User: The target is UPF0305 protein BZ138_02705 from an unclassified Methanosphaera, possibly a single domain.

Target: MGMVQVSSNIDLNSLKEILKREADNIYLEELHELSILFNEETRYLPENYKKNYVESVLNNIIIRFKALKNDQKRYTGKLSSKDVQNINVLLAEDEDAKRKHLNLLVVYATYFLKEPIHPLETVLPGPLKIEKKGKYYYCPIKKYHITNDNALCKYCIAKTVEE

Starting binder: MSPIERELDELLKEVVKKEGIDPEKLEEIKRSKNPFLNLFYFIEGVKDPELKRRLRSAYKRYFRYKRRQ

Computed backbone of the complex, before any changes:
Amino acid sequence: MGMVQVSSNIDLNSLKEILKREADNIYLEELHELSILFNEETRYLPENYKKNYVESVLNNIIIRFKALKNDQKRYTGKLSSKDVQNINVLLAEDEDAKRKHLNLLVVYATYFLKEPIHPLETVLPGPLKIEKKGKYYYCPIKKYHITNDNALCKYCIAKTVEE
Amino acid sequence: MSPIERELDELLKEVVKKEGIDPEKLEEIKRSKNPFLNLFYFIEGVKDPELKRRLRSAYKRYFRYKRRQ
């Protein structure tokens, strides 16, 4: 995947076609390799919690990948300059193909699906769950990433649970 | 070391001893790229229900304290 750079005035439907073109270069087997990233993230969880979490997030990723490839919806609205800036950071050239694939799907979830990176059905460790209250999503894990500069949580629409 | 940090540290050492956990695992967590998340995950794996409850409470106060710095 070469460098992807999005202009400040790109319309959402043009952006979607860019994402779909990039997705056409991804094999399903490459998405399963994301388990490496998720297993590392959770290496200090008990094995049963880790297994349930990793399987859940991989399944969600595969569902979103297929949804992107088959997306024929017409989107309205505008991207702010901050949105465009964040998208360009996420789509930037990266030597790690796993990170590039994940970032592509984060752009789709955030700016098209309008869903948190971890959707409502995600199996989080222990008693944790993503909740929707009215029109807002709340993520109980986001607060624990305050020292992790590599976290994707800053691109997630879910709000932090302060408790 | 603050009282909050000392309380949490003492509970963590008690769990390591009681459950036969490698003490180096706590040092690995402290040095990791995301020690807050990794410590939370470690606490969720504690088997003794009373120690787990005490750890959750202490960790919550510790996390609140560290966020305000």

Every binding effect discussed here, like every structure, is computed rather than measured.

Do threonine in place of binder Asn34 and glutamine in place of Phe63 tighten or loosen the complex?

Model: They loosen the modelled complex, so the starting binder remains the parent. Its Asn34 hydrogen-bonds to target His145 and the Tyr144 backbone, while its Phe63 lies against target Lys143, Tyr144 and Ile146. Both contacts may suffer, though the mutant cannot be placed reliably.

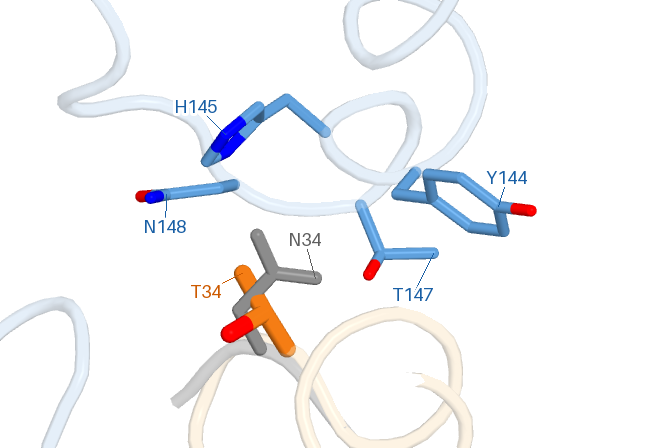
Threonine (orange) in place of binder Asn34 (gray), with target Tyr144, His145 and Asn148 (blue). These views use one predicted model apiece and draw its polar contacts as dashes; the description keeps to bonds found in a majority of the models.

User: With glycine in place of Phe36 and histidine in place of Phe40, how well does the binder bind?

Model: About as well as before, by prediction, so the parent stays. Glycine gives up packing against target Ile146 and Thr147. Histidine keeps the old ring's contacts with target Leu128 and Tyr144 and adds a hydrogen bond to the Pro125 backbone, perhaps offsetting that loss.

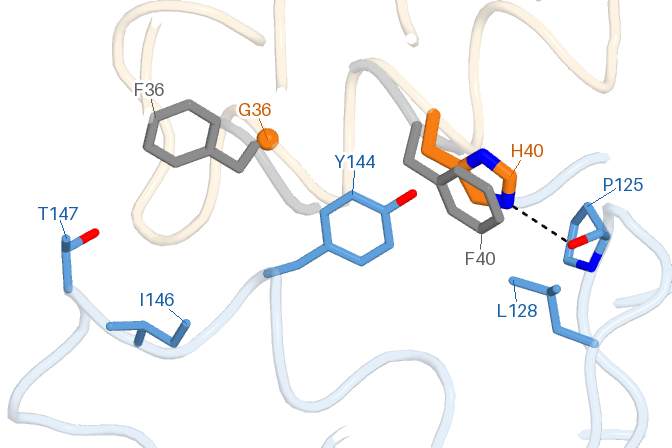
Glycine and histidine in place of binder Phe36 and Phe40, with target Pro125, Tyr144 and Ile146.

User: Would tyrosine in place of Glu28 and tryptophan in place of Phe42 make the binder stronger or weaker?

Model: Weaker in the model, with no dependable pose. The parent's Glu28 hydrogen-bonds to target Tyr44, which its Phe42 only grazes. Larger rings might disrupt that bond or crowd the area.

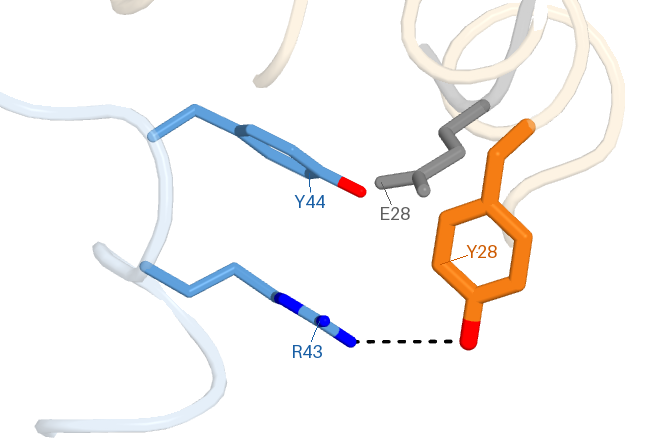
Tyrosine in place of binder Glu28, with target Arg43 and Tyr44.

User: Does the complex tighten with leucine in place of binder Lys25, histidine in place of Phe40 and arginine in place of Phe63?

Model: It is predicted to loosen, and its geometry is uncertain. Histidine at 40 appears tolerated alongside glycine at 36, so suspicion falls more on losing binder Lys25, which rests on target Tyr44, or on putting a charge where Phe63 meets target Lys143 and Ile146.

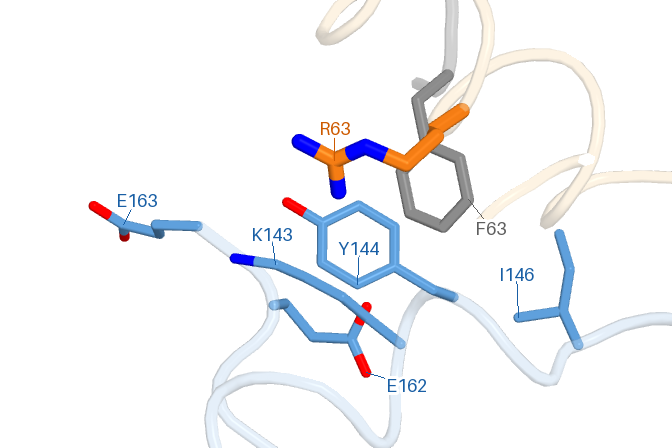
Arginine in place of binder Phe63, with target Lys143, Tyr144 and Ile146.

User: How does the binder fare with lysine in place of Tyr41, glutamate in place of Lys60 and leucine in place of Phe63?

Model: It is expected to bind far less well, with no clear placement. Lysine probably suits target Leu45 and Pro125, both nonpolar, less than the old ring does. Glutamate also reverses the charge that forms a salt bridge with target Glu163.

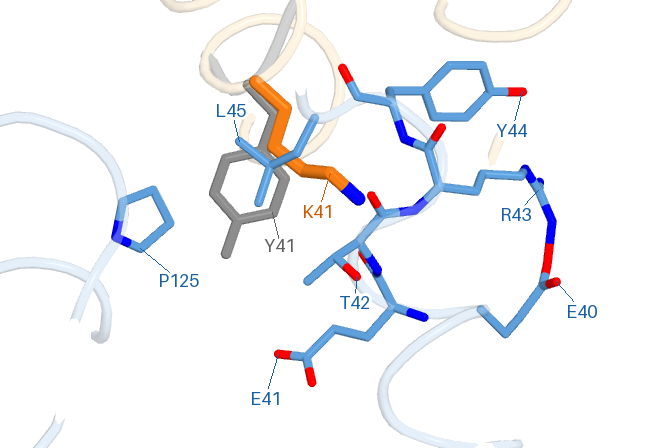
Lysine in place of binder Tyr41, overlaid on the parent's pose, with target Tyr44, Leu45 and Pro125.

User: Is the binder stronger or weaker with histidine in place of Asn38 and leucine in place of Phe40?

Model: Stronger, by prediction, and this mutant becomes the parent. Histidine keeps asparagine's contact with target Tyr44 and also reaches target Glu40, hydrogen-bonding to its backbone. Leucine still covers target Leu128 and Tyr144, although binder Tyr41 loses touch with target Thr42 and Tyr44. The new bond may help, but neither edit is tested alone.

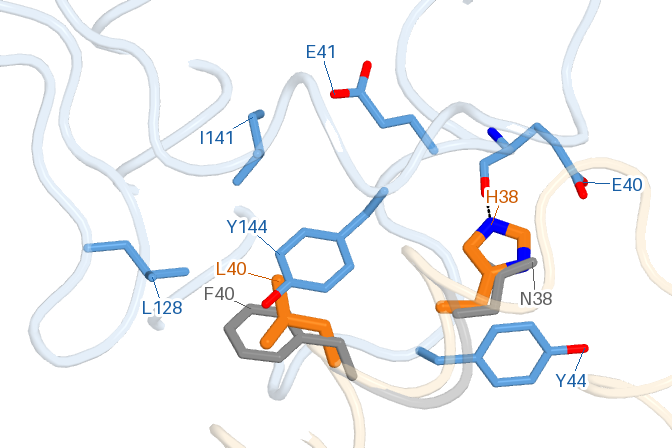
Histidine and leucine in place of binder Asn38 and Phe40, with target Glu40, Tyr44 and Tyr144.

User: Do tryptophan in place of binder Phe36 and phenylalanine in place of Tyr41 tighten or loosen the complex?

Model: They loosen the computed complex. Despite its size, tryptophan touches only target Tyr144, losing Ile146 and Thr147. Phenylalanine keeps target Leu45 and Pro125 but loses Glu41. Either loss could matter.

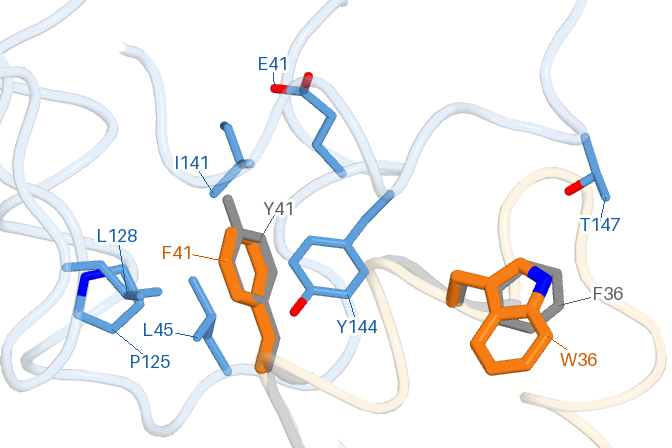
Tryptophan and phenylalanine in place of binder Phe36 and Tyr41, with target Leu45, Pro125 and Tyr144.

User: How well does the binder hold with proline in place of Glu28 and glutamine in place of His38?

Model: Far less well, the prediction suggests, and no trustworthy pose emerges. The parent's hydrogen bonds to target Tyr44 and the Glu40 backbone are both at stake, and proline may distort the binder's second helix.

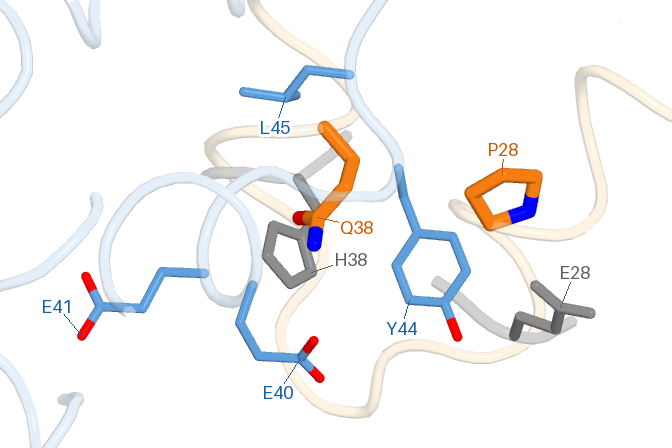
Proline and glutamine in place of binder Glu28 and His38, with target Glu40 and Tyr44.

User: Would phenylalanine in place of Tyr41 and leucine in place of Glu44 strengthen or weaken the binder?

Model: They strengthen predicted binding, making this the new parent. Binder Glu44 barely reaches the target, whereas leucine settles against target Tyr49 and Pro125. Phenylalanine retains target Glu41, Leu45 and Pro125. Together they plausibly match this nonpolar patch better, though their separate shares are unknown.

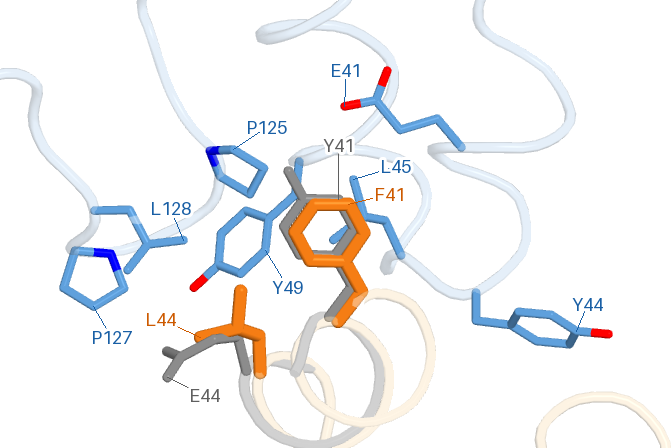
Phenylalanine and leucine in place of binder Tyr41 and Glu44, with target Leu45, Tyr49 and Pro125.

User: Is the complex tighter or looser with aspartate in place of binder Pro35 and tryptophan in place of Phe41?

Model: Far looser in the model, with no settled arrangement. Binder Pro35 only brushes target Thr147 but may shape the start of its own helix. Tryptophan may be too bulky where phenylalanine meets target Leu45 and Pro125.

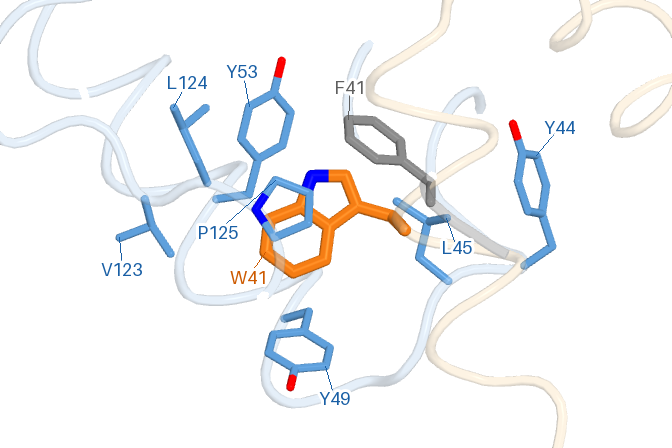
Tryptophan in place of binder Phe41, with target Leu45, Tyr49 and Pro125.

User: How does the binder do with glutamate in place of Asn34, arginine in place of Pro35 and histidine in place of Leu40?

Model: Its predicted binding is far poorer. The parent's Asn34 bonds to target His145, its Pro35 skims target Thr147, and its Leu40 leans on target Tyr144. Without a reliable mutant pose, contacts cannot identify the culprit.

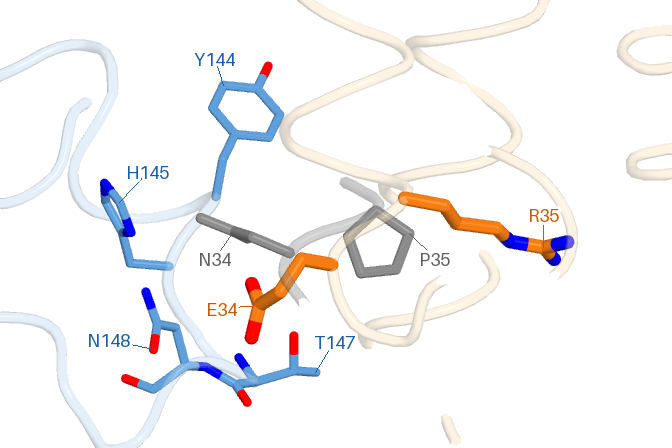
Glutamate and arginine in place of binder Asn34 and Pro35, overlaid on the parent's pose, with target His145 and Thr147.

User: Is the binder stronger or weaker with alanine in place of Phe36 and leucine in place of Phe63?

Model: Far weaker, as computed. Both smaller side chains still touch target Tyr144, but neither reaches Ile146, and their contacts with target Thr147 and Lys143 disappear. Binder His38 also shifts its bond from the backbone of target Glu40 to that of Glu41. The two rings seem to supply needed coverage.

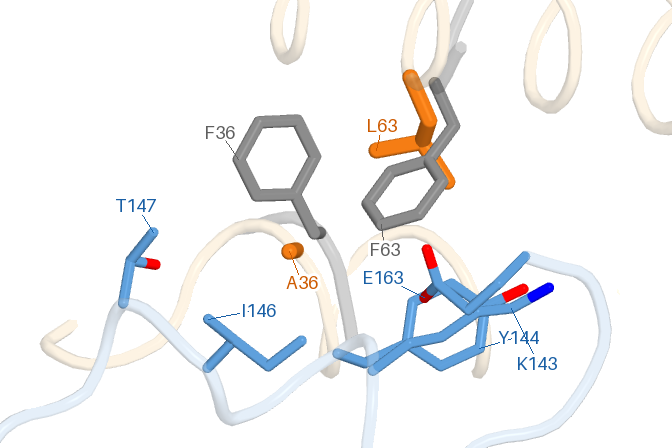
Alanine and leucine in place of binder Phe36 and Phe63, with target Tyr144, Ile146 and Thr147.

User: Do valine in place of binder Glu28, histidine in place of Lys33 and valine in place of Tyr59 tighten the complex?

Model: They greatly loosen the modelled complex, leaving its pose unresolved. Valine cannot reproduce glutamate's salt bridge to target Arg43 or hydrogen bond to Tyr44, and at binder position 59 it may fall short of target Tyr144. The parent's Lys33 makes only glancing contact.

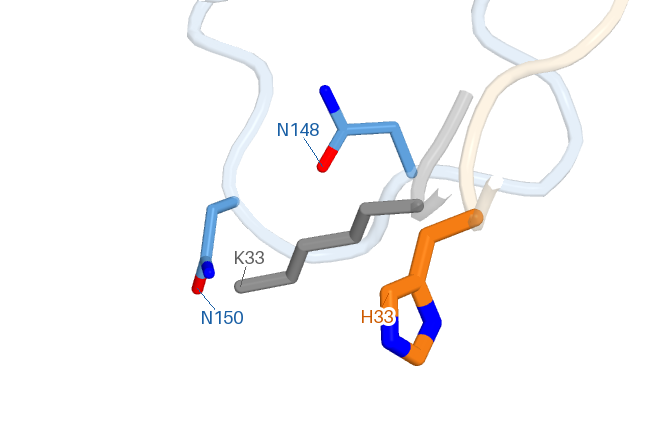
Histidine in place of binder Lys33, overlaid on the parent's pose, with target Asn148 and Asn150.

User: How well does the binder bind with proline in place of Glu28, phenylalanine in place of Ser32 and glutamate in place of Phe63?

Model: Far less well, by prediction, with no convincing pose. Proline removes the polar links to target Arg43 and Tyr44, and glutamate probably substitutes poorly for a ring against target Ile146. Binder Ser32 scarcely touches target Glu40, so its role is unclear.

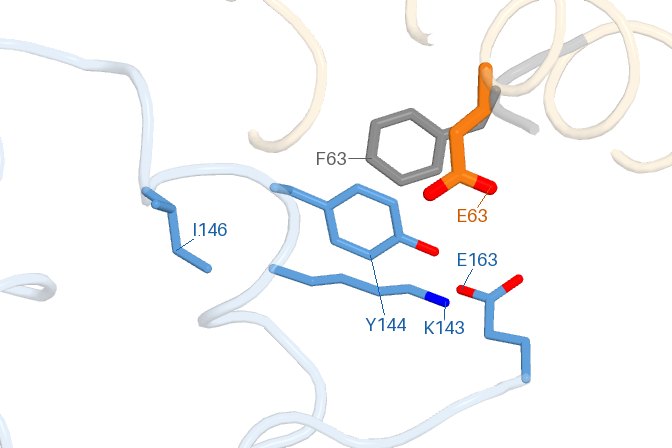
Glutamate in place of binder Phe63, with target Lys143, Ile146 and Glu163.

User: Would valine in place of Leu37 and asparagine in place of Lys60 give a stronger or weaker binder?

Model: A much weaker one in the model, and it cannot be positioned with confidence. Shorter valine may not span target Glu41 and Tyr144 as leucine does, while asparagine removes a positive charge beside target Glu163.

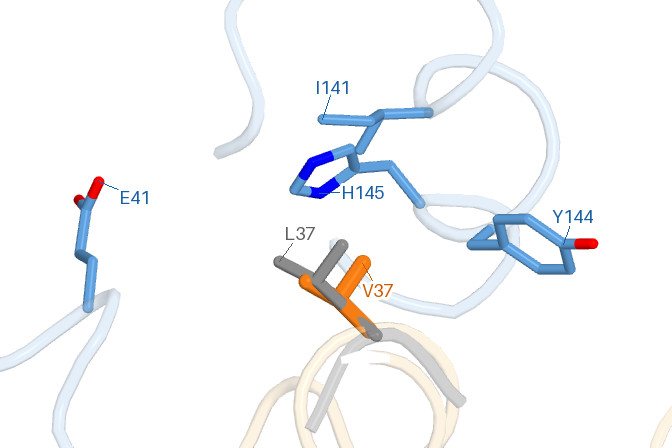
Valine in place of binder Leu37, with target Glu41 and Tyr144.

User: Does the complex tighten or loosen with phenylalanine in place of binder Leu8, glutamate in place of Asn34 and phenylalanine in place of Tyr59?

Model: It is predicted to tighten, and this mutant becomes the parent. Glutamate hydrogen-bonds to both target His145 and Asn148, where asparagine bonds only to His145. Binder Phe59 stays on target Tyr144, and binder Phe8 makes no steady contact. Elsewhere, binder Arg64 gains a bond to the target Glu163 backbone. Glutamate's longer reach may help, but the credit belongs to the set.

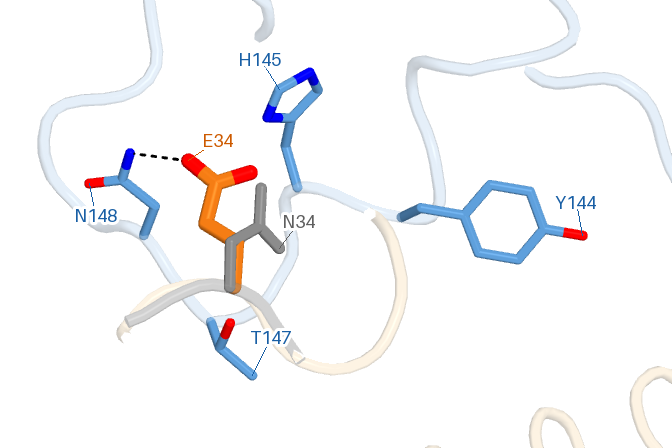
Glutamate in place of binder Asn34, with target His145 and Asn148.

User: How does the binder fare with asparagine in place of Glu34, leucine in place of Phe36 and serine in place of Leu37?

Model: It is expected to bind less well. Asparagine loses the bond to target Asn148, and leucine misses target Ile146 and Thr147. Serine trades packing against target Glu41 and Tyr144 for a bond to His145. Binder Phe63 and Arg67 also leave target Ile146, again suggesting that covering it matters.

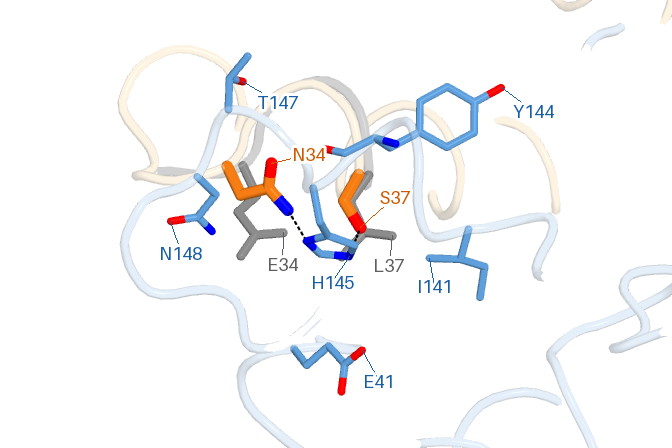
Asparagine and serine in place of binder Glu34 and Leu37, with target Tyr144, His145 and Asn148.

User: Which design comes out best?

Model: The current parent, predicted to bind far better than the start, with a confidently modelled interface. It carries Phe8, Glu34, His38, Leu40, Phe41, Leu44 and Phe59.

Final binder: MSPIEREFDELLKEVVKKEGIDPEKLEEIKRSKEPFLHLLFFILGVKDPELKRRLRSAFKRYFRYKRRQ

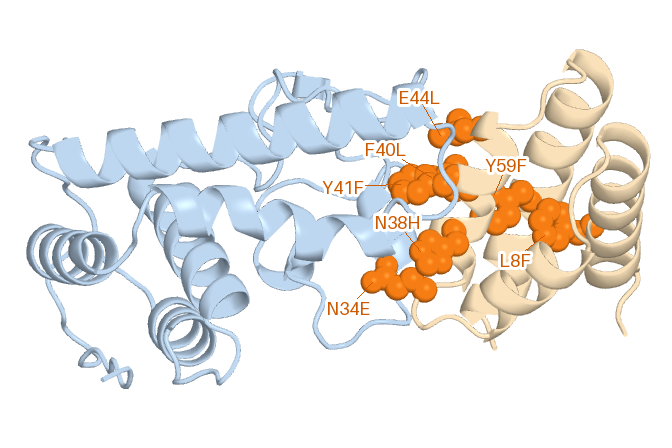
The final complex, with the target pale blue, the binder pale orange and side chains that differ from the start as orange spheres.

User: What does this target want from a binder?

Model: The predictions favor nonpolar cover over two patches. Around target Tyr144 and Ile146, that means phenylalanines at binder positions 36, 59 and 63 and leucines at 37 and 40. Around target Leu45, Tyr49 and Pro125, it means binder Phe41 and Leu44.

They also favor polar partners nearby: binder Glu28 for target Tyr44, Glu34 for target His145 and Asn148, His38 for the target Glu40 backbone, and Lys60 for target Glu163.

They disfavor mutants with proline or valine at binder position 28, a replacement for Pro35, a shorter side chain at 37, lysine or tryptophan at 41, no positive charge at 60, or no ring at 63. Every mutant combines edits, so these preferences for single positions remain inferences.